Q: The target is a bacterial DUF433 domain-containing protein, or possibly one domain of it: MERKKSMGIHELVTIDPEILSGQPVFSGTRVPIDSLFDHLEAGVSLDDYLDDFPSVTRNQAVALLEAANRLLSSKHIERLYEAVTG

The starting binder is a nanobody, numbered sequentially rather than by an antibody scheme: QVQLQESGGGLVQAGDSLRLSCTTSGSSISDFAMGWFRQAPGEEREFGASINYDGSTRYADSVKGRFTISRDNAKNTVYLQMNSLKAEDTAVYYCAAGPYLSARLTSAVRYWGQGTQVTVSS

Modelled complex:
């Protein structure tokens, strides 16, 4: 398996007021990025997710997971978690 | 906010056809995927069919080839044409809307209709 270079944020996520009222989507698609997390949380495999949402590439899905990992795996995790769970 | 209203349910015989309608009202739903889920007594609500903003469609295996979803954005209406109905299709049919709809989960559904009963007797 060959690891690809990280995508820039604009290659990964688009926020456009004309697309789902500015909800973040995978770039080049109208698929919200939270759909990936929703499916994985429900036990749907990445392969099955990509079959259901074919406009999303594996590279985009993996890159989003890598970005989430980098943001959350930090010494600030306790503050971040409290901020989003309140 | 957005409201979804189903119509067209009823009692039919196996092999009959029936057409459901779902009319939307309220703000900006034209960007949303629209679809139909169904729930038989004692069962969980299950995916039936969806139609995305771009017109692409998806169907549960149990209805593929018999049901056809379509949408008329000028009338703010989505339709489910149900042909060759079977007793197993008996359920309350719910119109659904959200940024996406999934064959595997309901968590992305933002708006549900009230439901319309379809009963197929043999």
């Amino acid at each position: 398996m060959e690891r690809k270079k990280s995508m820039g944020i604009h290659e990964l996520v688009t926020i456009d007021p004309e697309i789902l009222s500015g909800q973040p989507v995978f770039s080049g698609t109208r698929v919200p990025i939270d759909s990936l997390f929703d499916h994985l949380e429900a036990g749907v495999s990445l392969d099955d997710y990509l079959d259901d949402f074919p406009s999303v590439t594996r590279n985009q899905a993996v890159a989003l997971l890598e970005a989430a990992n980098r943001l959350l795996s930090s010494k600030h995790i306790e503050r971040l978690y409290e901020a989003v769970t309140g | 906010q957005v409201q979804l209203q189903e119509s067209g349910g009823g009692l039919v015989q196996a092999g009959d056809s029936l057409r459901l309608s779902c009319t939307t009202s309220g703000s900006s739903i034209s960007d949303f995927a629209m679809g139909w889920f169904r729930q038989a007594p004692g069962e969980e609500r299950e995916f039936g069919a969806s139609i995305n903003y771009d017109g692409s469609t998806r169907y549960a295996d149990s209805v593929k080839g018999r049901f056809t979803i379509s949408r008329d954005n000028a009338k703010n209406t989505v339709y489910l044409q149900m042909n060759s109905l079977k007793a197993e299709d008996t359920a309350v049919y719910y119109c659904a809307a959200g940024p996406y709809l999934s064959a595997r989960l309901t968590s992305a559904v933002r708006y549900w209709g009230q439901g319309t009963q379809v009963t197929v007797s043999s």

How does it sit?

A: All structures and binding outcomes here come from computation, not experiment. In the binder's CDR3, Tyr100 lies against the target's Pro32, Ser35, His39 and Phe53 and hydrogen-bonds to Asp38. Binder residues Pro99, Ser102, Arg104 and Leu105 extend this contact from the target's Leu20 loop to its acidic helical surface. CDR1's Asp31 and CDR2's Tyr53 meet the target's Arg30, while CDR2's Arg58 reaches its Asp52.

Q: Is the binder substitution Arg104Thr predicted to be favourable or unfavourable for binding?

A: Unfavourable. Arginine rests on the target's Val44 and forms salt bridges with Asp48 and Asp52. With threonine, no reliable binding arrangement emerges, perhaps because it is too short to span that patch.

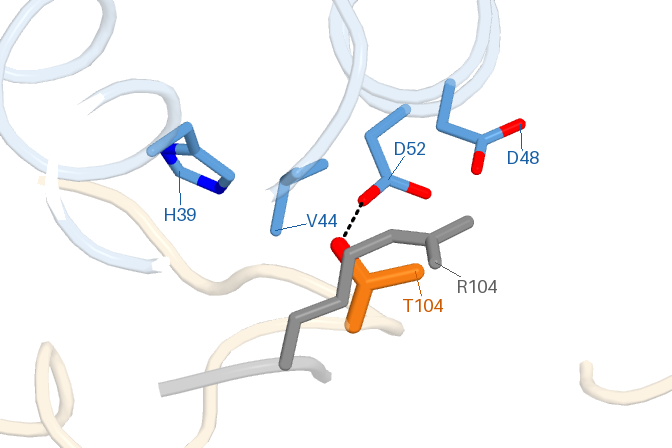
Arg104Thr near target His39, Val44, Asp48 and Asp52, with the old side chain gray, the new one orange and target residues blue. Throughout, dashed lines are the polar contacts of just the one model drawn; the text follows the consensus of the predictions, so the two can differ.

Q: Is the Ala103Arg variant predicted to bind worse than the baseline, our best design so far?

A: No, better. This CDR3 alanine has no lasting contact, whereas arginine forms salt bridges with the target's Asp51 and Asp52. A long, positive side chain seems to suit this acidic stretch. Arg103 joins the baseline.

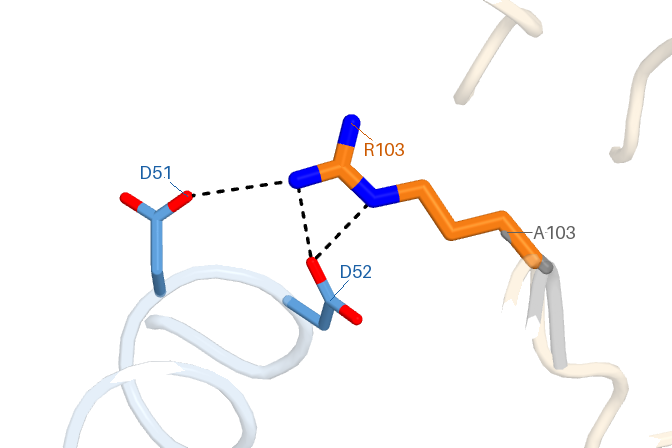
Ala103Arg beside target Asp51 and Asp52.

Q: Where does Arg104Gly land relative to the baseline?

A: Far below it in the predictions. Glycine has nothing to replace arginine's contacts with the target's Val44, Asp48 and Asp52, and the binder's placement becomes uncertain. Added loop flexibility may contribute.

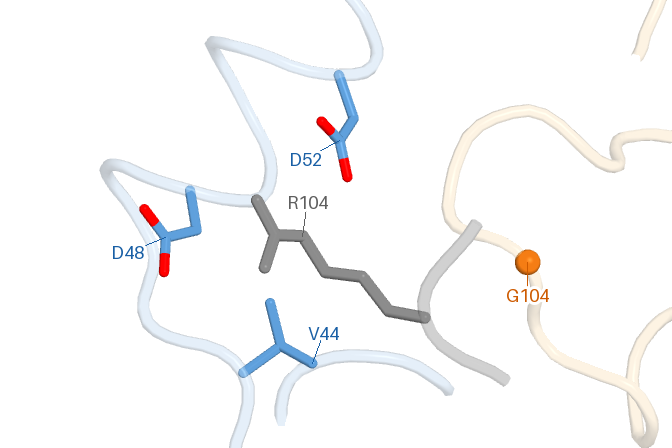
Arg104Gly, laid onto the earlier design's pose, near target Val44, Asp48 and Asp52.

Q: Can Arg104His out-bind the baseline?

A: No, a tie is predicted. Histidine gives up the salt bridges but lies against the target's His39 and Val44 and hydrogen-bonds to Asp52. A sizeable polar side chain apparently serves without a full charge. Arg104 stays.

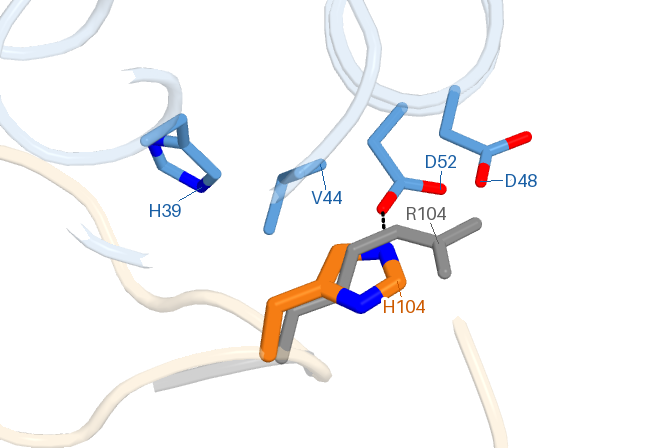
Arg104His among target His39, Val44, Asp48 and Asp52.

Q: Is the predicted effect of Arg58Lys on affinity positive, negative or null?

A: Essentially null. Arginine's packing and salt bridge with the target's Asp52 give way to a hydrogen bond to that residue's backbone. Lysine keeps the positive charge, which may be enough. Arg58 stays.

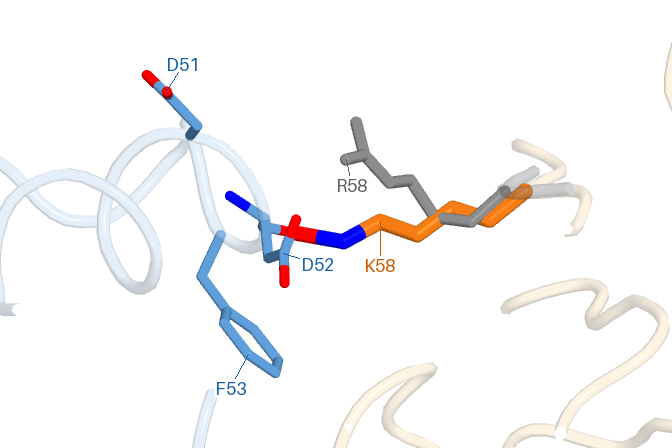
Arg58Lys near target Asp51, Asp52 and Phe53.

Q: If the baseline acquires Ser102Asp, which way would predicted binding move?

A: Sharply downward. Serine hydrogen-bonds to the target's His39, while the aspartate variant finds no convincing fit. A larger, negative group is probably hard to accommodate so near the target's Asp52.

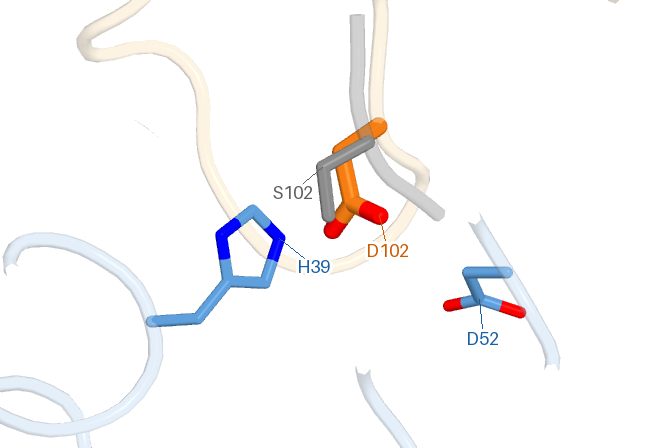
Ser102Asp near target His39 and Asp52.

Q: Does Arg58Glu look favourable for binding?

A: It is predicted to be unfavourable. The salt bridge and packing with the target's Asp52 disappear, and glutamate holds no consistent contact. Since lysine is tolerated, reversing the charge beside an acidic surface is the likely problem.

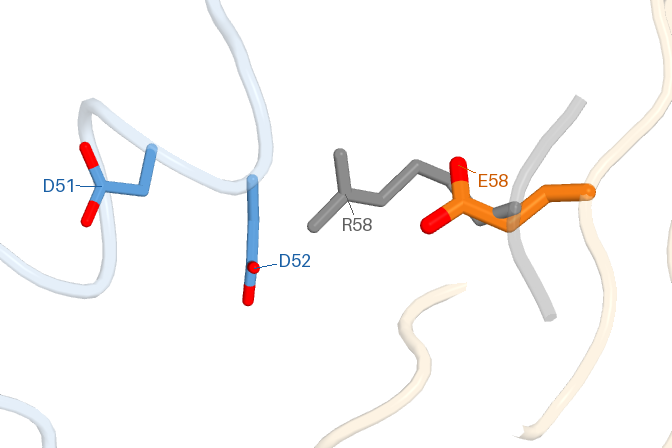
Arg58Glu near target Asp51 and Asp52.

Q: Is Ser56Ile worse at binding than the baseline?

A: No, it is predicted to be better, and it is carried forward. Neither serine nor isoleucine at this CDR2 position touches the target consistently, so the contacts leave the gain unexplained.

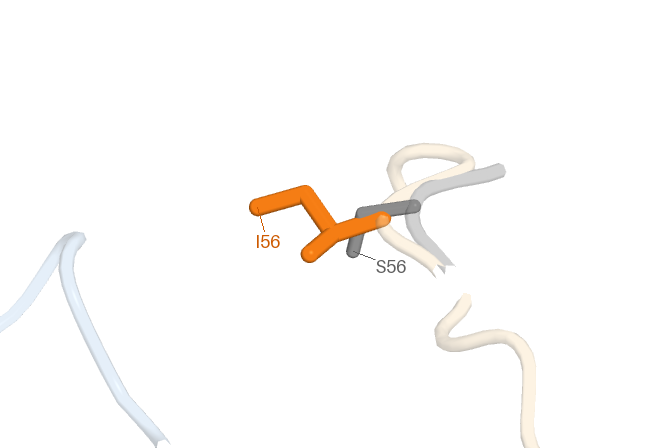
Ser56Ile, with no target residue close enough to draw.

Q: Where does Asp31Ser fall against this baseline?

A: Below it, as modelled. Aspartate forms a salt bridge with the target's Arg30, rests on Leu20 and hydrogen-bonds to its backbone. Serine only grazes Leu20, suggesting that aspartate's charge and reach help secure this edge of the interface.

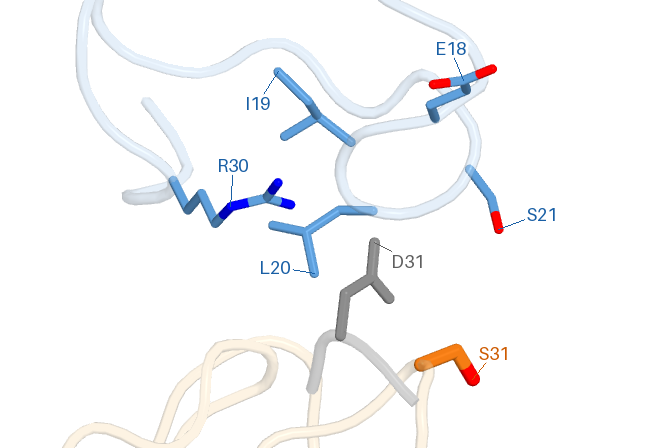
Asp31Ser near target Arg30 and the loop from Glu18 to Ser21.

Q: Can Tyr100Asp out-bind the baseline?

A: No, its predicted binding falls far short. Tyrosine covers the target's Pro32, Ser35, His39 and Phe53 and hydrogen-bonds to Asp38. With aspartate there is no dependable docking, plausibly because it removes the broad ring and brings negative charge toward Asp38.

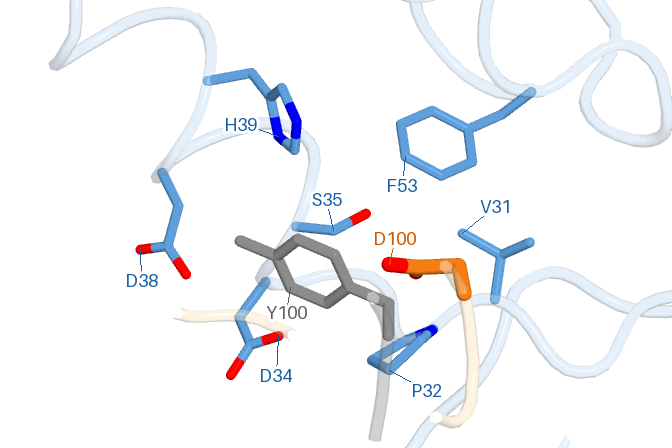
Tyr100Asp among target residues including Pro32, Ser35, Asp38, His39 and Phe53.

Q: What effect does Ser102Arg have on computed affinity?

A: A strongly negative one. In place of serine's hydrogen bond to the target's His39, the model offers no trustworthy arrangement. As both charges fare badly here, the site probably needs something small and neutral despite the acidic neighbourhood.

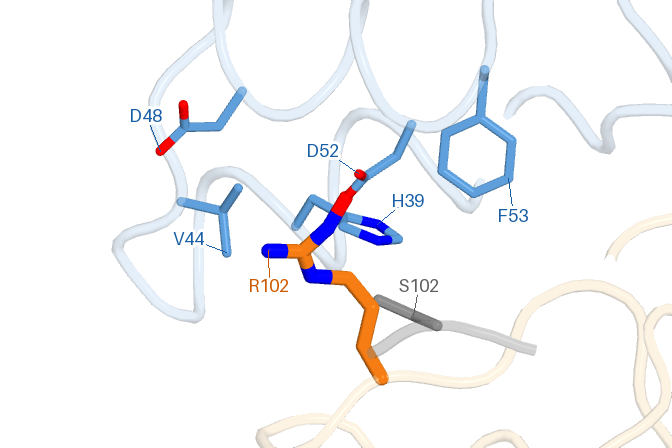
Ser102Arg near target His39, Val44, Asp48, Asp52 and Phe53.

Q: Suppose the baseline takes Ser107Lys. Which way does binding go?

A: Upward, by prediction. This CDR3 serine just brushes the target's Asp38, whereas lysine lies against it and forms salt bridges with Asp38 and Glu41. That pairing seems to outweigh the binder's Leu105 losing contact with Asp38. Lys107 is kept.

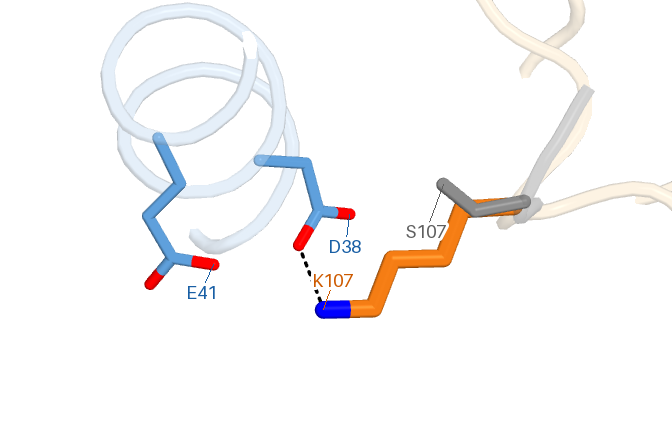
Ser107Lys beside target Asp38 and Glu41.

Q: On this baseline, is Arg58Lys favourable or unfavourable?

A: Neither; the prediction looks neutral. Arginine now hydrogen-bonds to the backbone of the target's Asp51 and Asp52 and leans on Asp52 and Pro54. Lysine retains only the Asp52 backbone bond, so the other contacts appear dispensable. Arg58 remains.

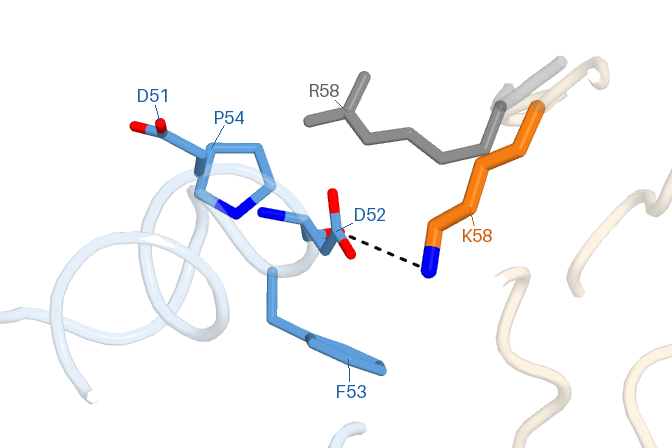
Arg58Lys near target Asp51, Asp52, Phe53 and Pro54.

Q: Is Leu105Trp expected to bind worse than the baseline?

A: Yes, much worse. Leucine sits against the target's His39, but with tryptophan the complex has no well-defined arrangement. The large ring system may not fit against this helix.

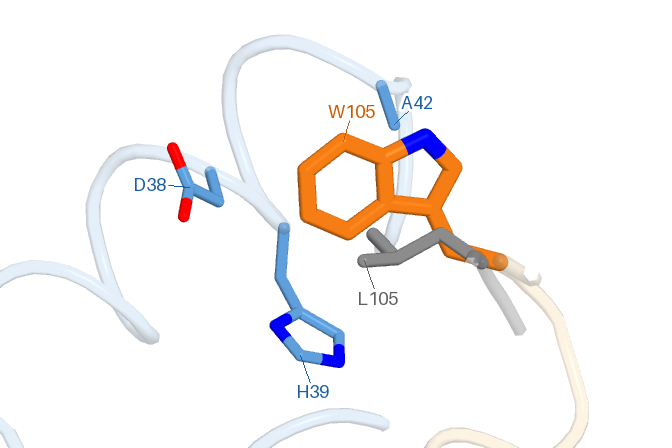
Leu105Trp near target Asp38, His39 and Ala42.

Q: With Ile56 and Lys107 in place, where does Arg104His land?

A: On par with the baseline in predicted binding. Arginine's salt bridges to the target's Asp48 and Asp52 again give way to a hydrogen bond with Asp52, while packing on His39 and Val44 persists. The binder's Arg58 also loses its bond to the Asp52 backbone. The retained packing may be what matters, and Arg104 stays.

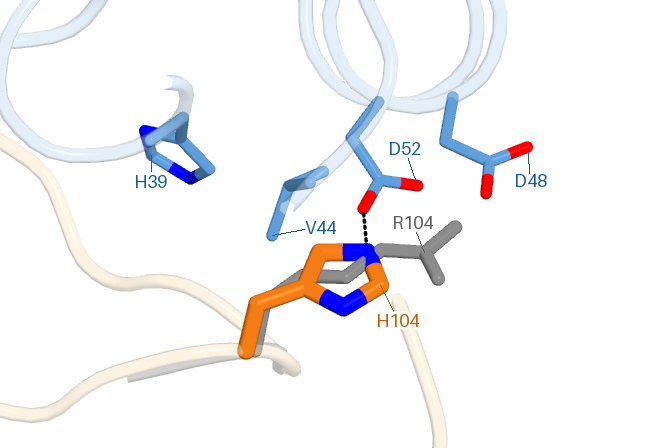
Arg104His beside target His39, Val44, Asp48 and Asp52.

Q: Can Leu105Val out-bind the baseline?

A: No, they are predicted to tie. Valine keeps leucine's contact with the target's His39 and also touches Asp38. Given the tryptophan result, a modest hydrophobic side chain seems to suit this spot. Leu105 is retained.

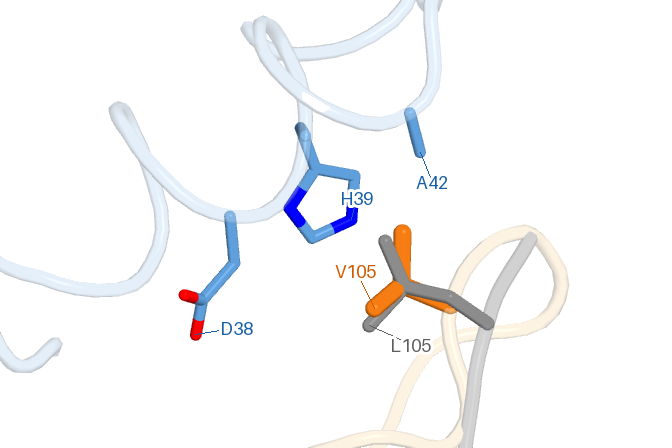
Leu105Val near target Asp38, His39 and Ala42.

Q: Is the effect of Tyr53Lys on affinity positive, negative or null?

A: Negative, as computed. Both side chains lie against the target's Arg30, but lysine puts like charges close together. That repulsion is the likely cost, even though the binder's Leu105 regains contact with Asp38.

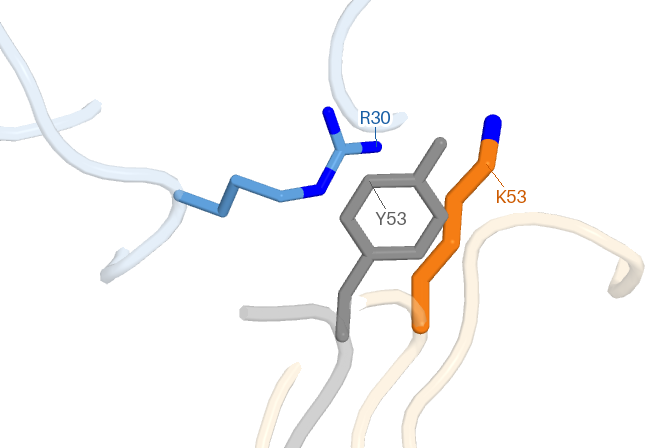
Tyr53Lys beside target Arg30.

Q: If the baseline acquires Ile56Phe, where would predicted binding move?

A: Probably nowhere. Phenylalanine reaches the target's Pro54, which isoleucine does not, and the binder's Leu105 touches Asp38, but its Arg58 loses the bond to the Asp52 backbone. These changes may cancel out. Ile56 stays.

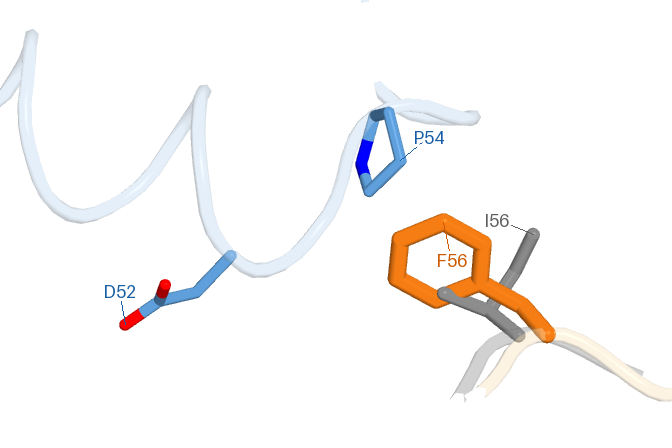
Ile56Phe near target Asp52 and Pro54.

Q: Is Pro99Leu favourable or unfavourable for binding?

A: Highly unfavourable in the prediction. Proline touches the target's Leu20 and Gln23, while leucine keeps only Gln23. The binder's Asp31 also loses its hold on Leu20 and Arg30, suggesting that proline's compact, rigid ring helps the neighbouring loops seat together.

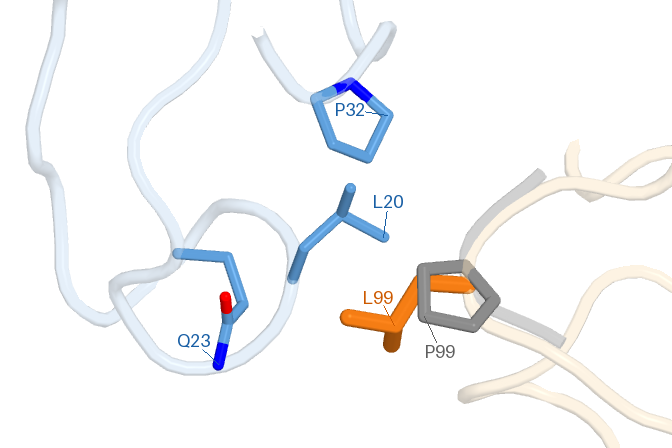
Pro99Leu near target Leu20, Gln23 and Pro32.

Q: Which design comes out best overall?

A: The one carrying Ser56Ile/Ala103Arg/Ser107Lys. Its predicted binding is far better than that of the start, though the modelled interface has only moderate confidence.

Its sequence is: QVQLQESGGGLVQAGDSLRLSCTTSGSSISDFAMGWFRQAPGEEREFGASINYDGITRYADSVKGRFTISRDNAKNTVYLQMNSLKAEDTAVYYCAAGPYLSRRLTKAVRYWGQGTQVTVSS

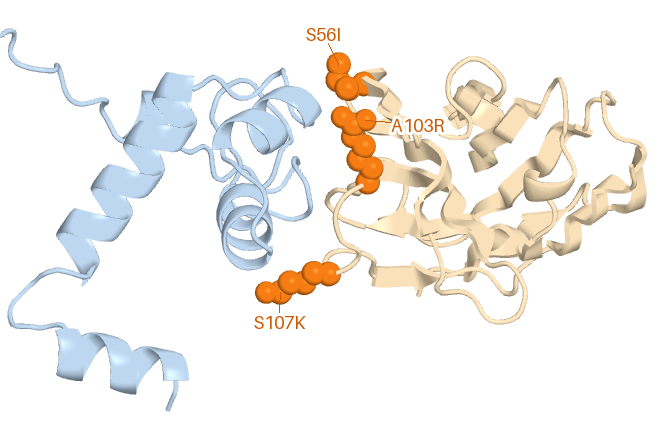
The whole final complex, with the target pale blue, the binder pale orange and side chains that differ from the start as orange spheres.

Q: What does this target want from a binder?

A: The predictions favour a CDR3 core of rigid Pro99, aromatic Tyr100 and small, neutral Ser102, spanning the target's Leu20 to His39. Position 104 suits a large polar residue, arginine or histidine, and 105 a modest hydrophobic one, leucine or valine.

Around that core, they favour positive side chains at binder positions 58 and 103, facing the target's Asp52, and at 107, facing Asp38 and Glu41. The target's Arg30 is better met by the binder's acidic Asp31 and neutral Tyr53. Isoleucine or phenylalanine suits binder position 56, for unclear reasons.

They disfavour shrinking 104, adding much bulk at 105, placing either charge at 102, acids at 58 or 100, lysine at 53, serine at 31 and leucine at 99.